The surface that this nanobody covered on its target, an acyl-CoA thioesterase from Alphaproteobacteria, had two adjoining parts: the edge of a β-strand, and a patch of helices and loops bearing several phenylalanines, prolines and an arginine. All structures and outcomes described here came from computed predictions of the interface, and no affinity was measured.

Target sequence: MSYSRDIQIEFNHCDPAGIVFFPRYFEMVNSVVENFFADVLRHPFARITIEEGCGVPTVRLQVTFTAPSRLGETVRFTLEVEGVGCSSADFRIIAARDGETRLECAQRIVWVGPDGRAQAWPAPLKARLTEQIRSTP

Starting nanobody: QLQLVESGGGLVQAGGSLRLSCTASGSAEIMGWFRQGPGKEREFVASILWDIPVTIYVDSVKGRFTISRDNAKNTLYLQMNSLKSEDTAVYYCAALESLGFNEFDHWGKGTRVTVSS

Modelled complex:
Amino acid sequence: MSYSRDIQIEFNHCDPAGIVFFPRYFEMVNSVVENFFADVLRHPFARITIEEGCGVPTVRLQVTFTAPSRLGETVRFTLEVEGVGCSSADFRIIAARDGETRLECAQRIVWVGPDGRAQAWPAPLKARLTEQIRSTP
Amino acid sequence: QLQLVESGGGLVQAGGSLRLSCTASGSAEIMGWFRQGPGKEREFVASILWDIPVTIYVDSVKGRFTISRDNAKNTLYLQMNSLKSEDTAVYYCAALESLGFNEFDHWGKGTRVTVSS
């Protein structure tokens, strides 16, 4: 199962030539992950961080930059859950427009408790994450 | 002002390896490598962010180049393996001191890498 969001490239994302300055992609990737938690997992970041005192920090993000994105374009970010560990999840995120890949990410996040240490996913949340993993027959 | 000093360039045969180093005089939020080949514009190669364990590579070097950082030494590394003639360029270290800007704002003088076939 995949989750997608369209993000418009705005002036604040770009260098003076109107090309996305690549660190701004991480804000976009973070937005996609946050909204995946809200929309698909029904467990928004505000609940995780403010109400529960927990977190889902990124512990690894490997990015392949393949083509530039330009001011005014709308780019589709697609998130797939590749795996779920005891306290971790692995995502693949691809940003593309009109069949042209702009950026690919391999991301690992970890569930941390109020003390800031990794701990097991809450069981209902782990179950919903695991449902997003697809094995093709 | 943040100073960046590159080293490790040289002549190497195709298929060979080199390791570039860049020593910074202070802290930066983002550091990275750019390169400029003969008659070409400067292009992005790889970058690493300090607060988030993020590595970024241009597609043409993925799997061949590895970026890393030694925070205690304020030193950025680029391990370049399986070098190709197309990798011939002056390699520049770059830094962004504050995430408020949308351009790298500090640059080294560069180190030359020549890949012979």

Residues were numbered sequentially along each chain, not by an antibody scheme. Each trial made one substitution in the baseline, meaning the best design up to that point.

Trial 1, F104V, replaced the binder's Phe104, whose ring rested against the target's Phe21 and Phe22. After this substitution, the predicted affinity for the target was far lower. The variant could not be placed on the target with confidence, so it had no reliable contacts to inspect. Valine was probably too short to reach across the two target rings.

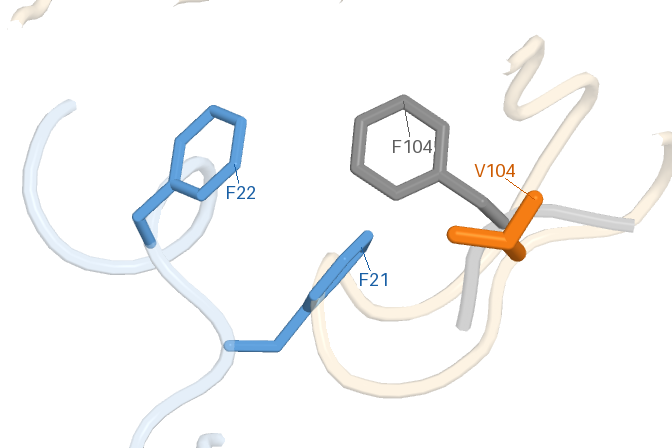
F104V laid onto the baseline's pose, with the old side chain in gray, the new one in orange and the target's Phe21 and Phe22 in blue. Each close-up shows one of several predicted models, with close polar atoms joined by dashes; the description keeps to bonds found in a majority of the models.

Trial 2, F104N, exchanged the same ring beside the target's Phe21 and Phe22 for a small polar amide. The prediction flagged a possible large loss of affinity. Again no trustworthy bound arrangement emerged. Since neither a small hydrophobic residue nor a small polar one could stand in, the site seemed to need the size or flat face of the ring, and Phe104 stayed.

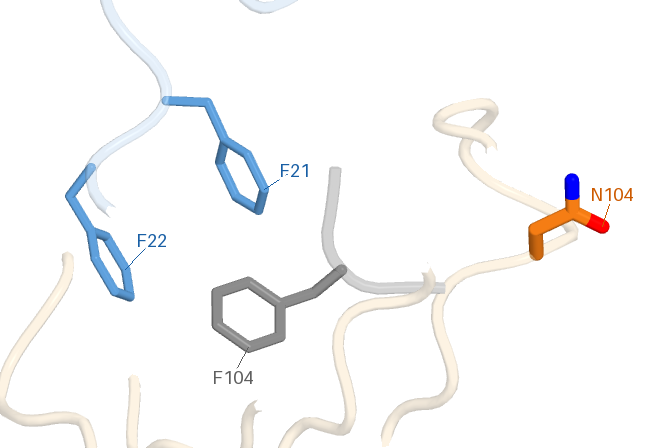
F104N laid onto the baseline's pose, with the target's Phe21 and Phe22.

Trial 3, F101I, changed the binder's Phe101, which hydrogen-bonded through its backbone to the target's Arg24. Applied to the starting design, it yielded a binder predicted to be tighter, and it entered the baseline. Ile101 made the same backbone bond, so the contacts did not explain the gain. A ring with no packing partner on the target may have suited the loop less well than a compact side chain.

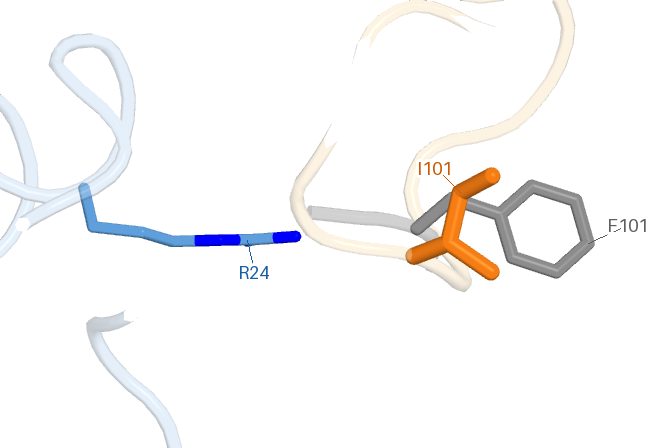
F101I beside the target's Arg24.

Trial 4, S47L, enlarged the binder's Ser47, which lay against the target's Phe22. For this variant, the computed strength of binding grew, and Leu47 was carried forward with Ile101. Leucine also touched Phe22, although the binder's Phe104 no longer did. A larger nonpolar side chain probably covered that aromatic ring better than serine and its hydroxyl could.

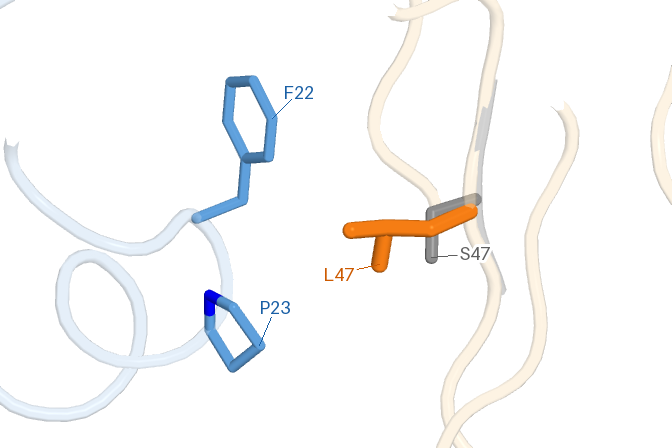
S47L with the target's Phe22 and Pro23.

Trial 5, T55M, altered the binder's Thr55, whose backbone paired with that of the target's strand through hydrogen bonds to Leu61 and Val63. After the substitution, the modelled affinity was lower, and threonine was retained. Met55 kept both pairings, leaving the loss unexplained by contacts. Threonine branches at its β-carbon and favors an extended backbone, so it may have held the strand in shape better than flexible methionine.

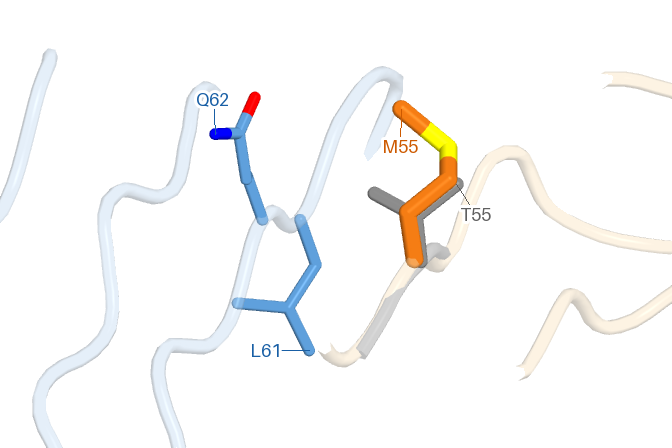
T55M alongside the target's Leu61 and Gln62.

Trial 6, N102W, put a tryptophan in place of the binder's Asn102. The asparagine hydrogen-bonded to the target's backbone at Asn12 and Cys14 and also to Arg24, while nestling against Cys14, Phe21 and Arg24. The substitution drew a flag for a possible steep fall in predicted affinity and was set aside. No dependable model of the complex was obtained. The bulky indole probably could neither fit the space nor reproduce the amide's hydrogen bonds.

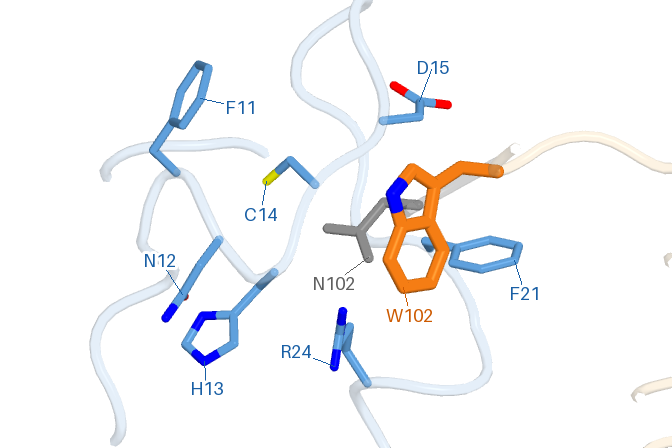
N102W among the target's residues Phe11 to Asp15, Phe21 and Arg24.

Trial 7, N102G, removed the side chain of that same asparagine, the partner of the target's Asn12, Cys14, Phe21 and Arg24. Made in the baseline, it gave a binder expected to be much looser, so Asn102 remained. This variant also lacked a convincing position on the target. Glycine could not have crowded the site, so the two trials together suggested that the amide itself mattered, with its ability to both donate and accept hydrogen bonds.

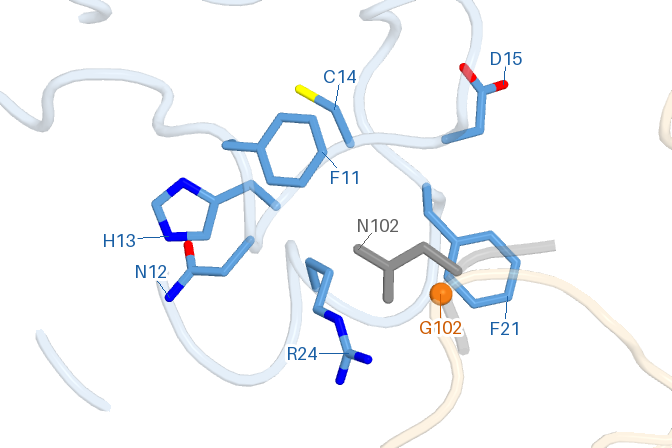
N102G with the target's residues Phe11 to Asp15, Phe21 and Arg24.

Trial 8, L47I, swapped the binder's Leu47, in contact with the target's Phe22, for its isomer. For the L47I variant, the predicted strength of binding shrank, and leucine kept its place. Ile47 touched the target's Pro23 instead of Phe22. Moving the branch closer to the backbone apparently cost the side chain its fit against the ring, even though its volume was unchanged.

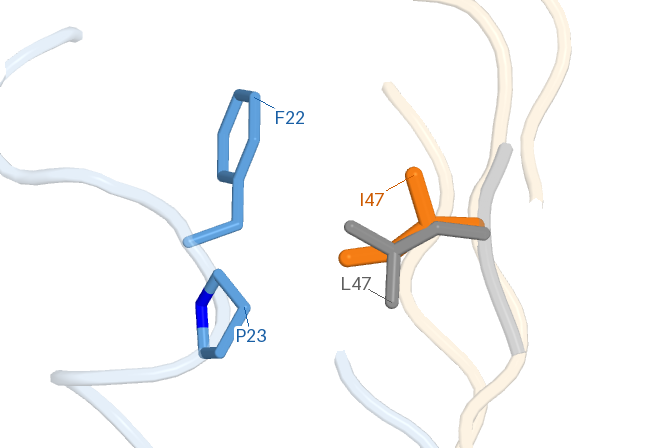
L47I next to the target's Phe22 and Pro23.

Trial 9, P53A, replaced the binder's Pro53, which leaned on the target's Val59 and Arg60 and shared a backbone hydrogen bond with Leu61. After P53A, the computed affinity was far lower, and the baseline stood. Ala53 made no consistent contact with the target, and the binder's Thr55 lost its backbone bond to Leu61, although the binder's Leu47 picked up the target's Pro23. The proline ring likely supplied both packing and a rigidity that kept this end of the strand pairing aligned.

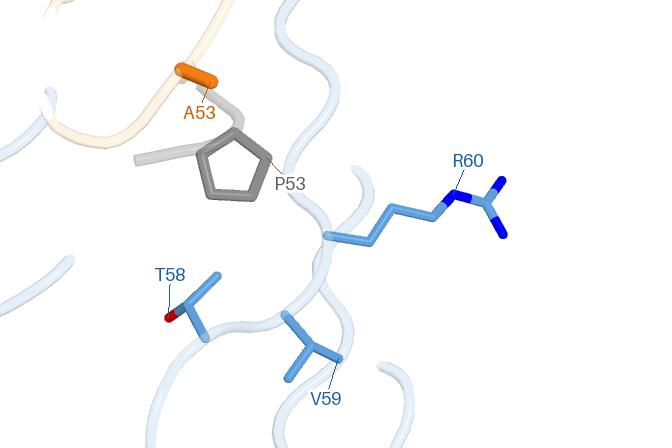
P53A near the target's Thr58, Val59 and Arg60.

Trial 10, V54I, added one carbon to the binder's Val54, which sat against the target's Phe26 and Leu61. The prediction flagged a possible loss of affinity, and the substitution was not kept. Ile54 reached the same two residues, but the neighboring binder residue Pro53 lost touch with the target's Arg60. The extra bulk may have nudged this segment out of a snug fit.

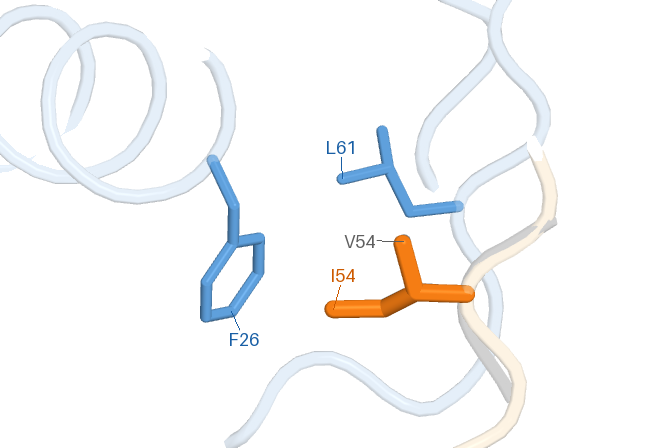
V54I with the target's Phe26 and Leu61.

Trial 11, P53M, placed a long, flexible side chain where the binder's proline met the target's Val59 and Arg60 and bonded to Leu61. Applied to the baseline, it produced a far looser binder in the prediction, and proline stayed. Met53 preserved the backbone bond to Leu61 but did not settle against Val59 or Arg60. With both a short and a long replacement faring badly, proline's particular shape seemed more important than hydrophobic bulk.

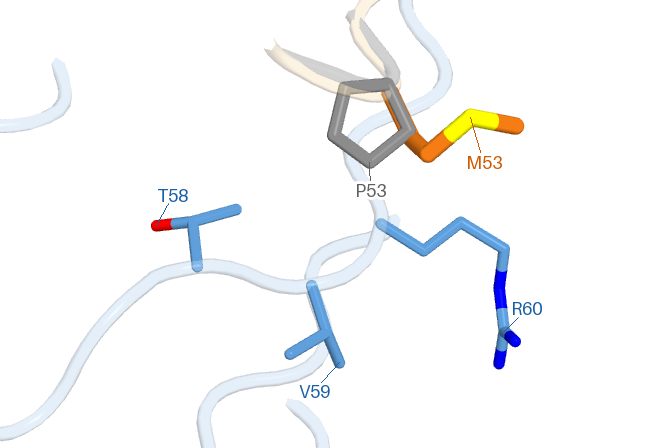
P53M beside the target's Thr58, Val59 and Arg60.

Trial 12, V54T, turned one methyl group of the binder's Val54 into a hydroxyl, next to the target's Phe26 and Leu61. For this variant, the modelled strength of binding dropped sharply, so valine was kept. Its placement on the target was too uncertain to interpret. Threonine is close to valine in shape, which pointed to the cost of burying a polar group between nonpolar neighbors.

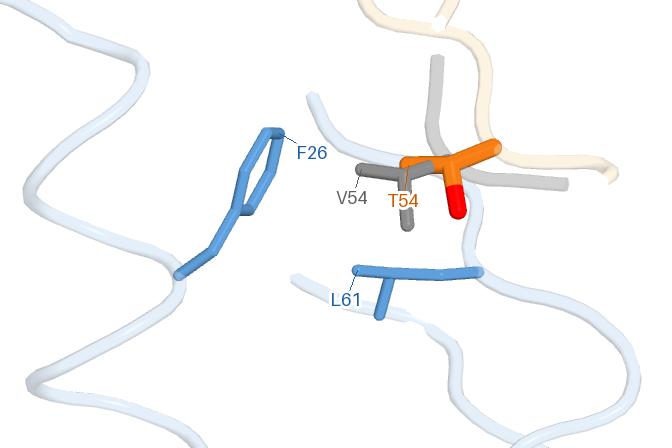
V54T near the target's Phe26 and Leu61.

Trial 13, L47Y, introduced an aromatic ring where the binder's Leu47 met the target's Phe22. After the substitution, the expected affinity was much lower, and the baseline was unchanged. Tyr47 touched both Phe22 and Pro23 of the target, so the contacts alone did not account for the result. Its rigid ring may have been too large for the space, or its hydroxyl poorly accommodated.

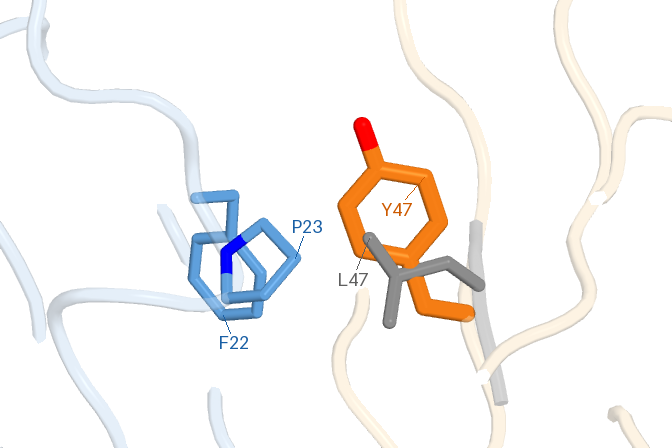
L47Y alongside the target's Phe22 and Pro23.

Trial 14, L49F, changed the binder's Leu49, which only grazed the target's Phe26. The prediction flagged a possible gain in affinity, and Phe49 joined the baseline. The new ring lay against the target's Pro23 and Phe26, and the binder's Leu47 gained contact with Pro23 as well. Phenylalanine probably filled space that leucine had left open, offering a flat face well suited to both proline and aromatic neighbors.

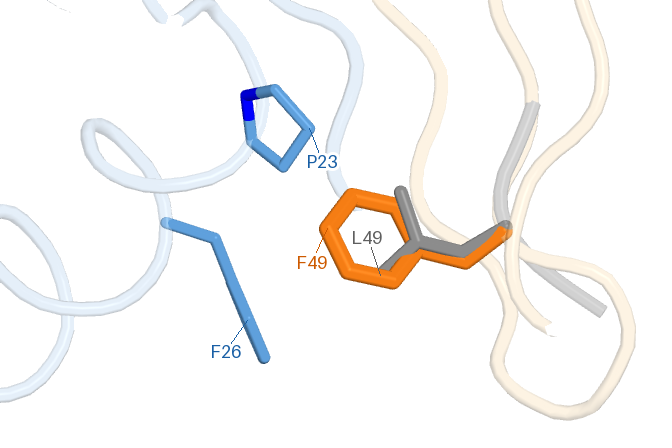
L49F with the target's Pro23 and Phe26.

Trial 15, I101T, put a polar side chain at the binder's Ile101, whose backbone bonded to the target's Arg24. Applied to the baseline, it yielded a binder predicted to be about equivalent, and isoleucine was retained. Thr101 kept the backbone bond. Hydrophobicity seemed to matter little here, consistent with a position that met the target through its main chain.

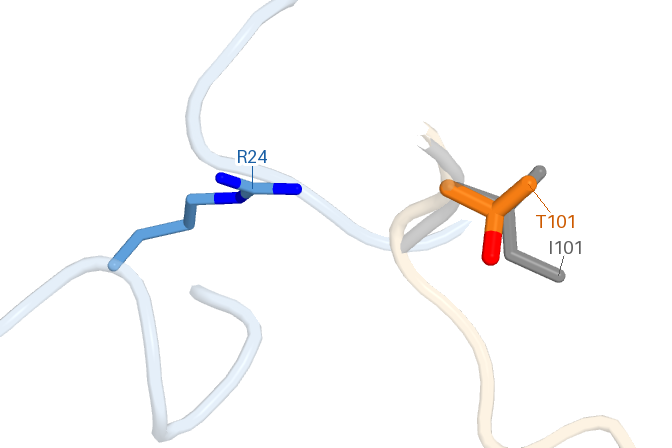
I101T next to the target's Arg24.

The best design overall carried F101I, S47L and L49F. It was predicted to bind far better than the starting nanobody, and its interface was modelled with confidence.

Final nanobody: QLQLVESGGGLVQAGGSLRLSCTASGSAEIMGWFRQGPGKEREFVALIFWDIPVTIYVDSVKGRFTISRDNAKNTLYLQMNSLKSEDTAVYYCAALESLGINEFDHWGKGTRVTVSS

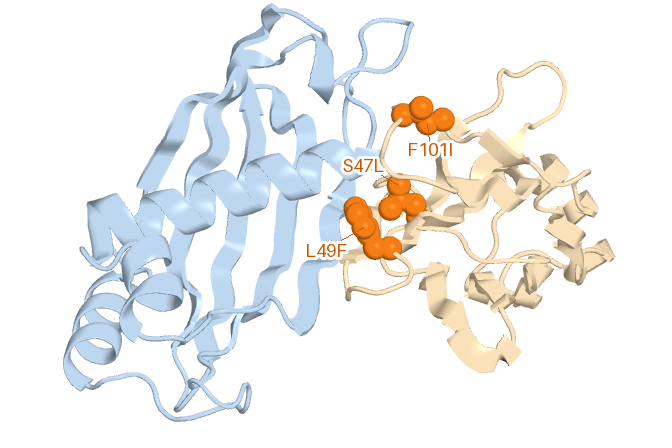
The whole final complex, with the target in pale blue, the binder in pale orange and the side chains changed by S47L, L49F and F101I as orange spheres.

Taken together, the predictions favored a closely fitted nonpolar cover over the target's Phe21, Phe22, Pro23 and Phe26. On the binder, that meant phenylalanine at 104 against Phe21, leucine at 47 against Phe22 and Pro23, and phenylalanine at 49 against Pro23 and Phe26. Along the target's strand from Leu61 to Phe65, they favored backbone pairing, with proline at binder position 53, a small nonpolar valine at 54 and threonine at 55. The binder's Tyr57 and Asp59 continued that pairing but were not varied. The main polar anchor appeared to be the binder's Asn102, bonded to the target's Asn12, Cys14 and Arg24, while position 101 accepted either of the compact, β-branched side chains tried.

The substitutions to avoid, by these predictions, were above all those that shrank the binder's Phe104, replaced Asn102 or Pro53, made position 54 polar or put tyrosine at 47. Isoleucine at 47 or 54 and methionine at 55 carried smaller penalties. Added bulk was favored only where it was nonpolar and the target's aromatic patch seemed to have room for it.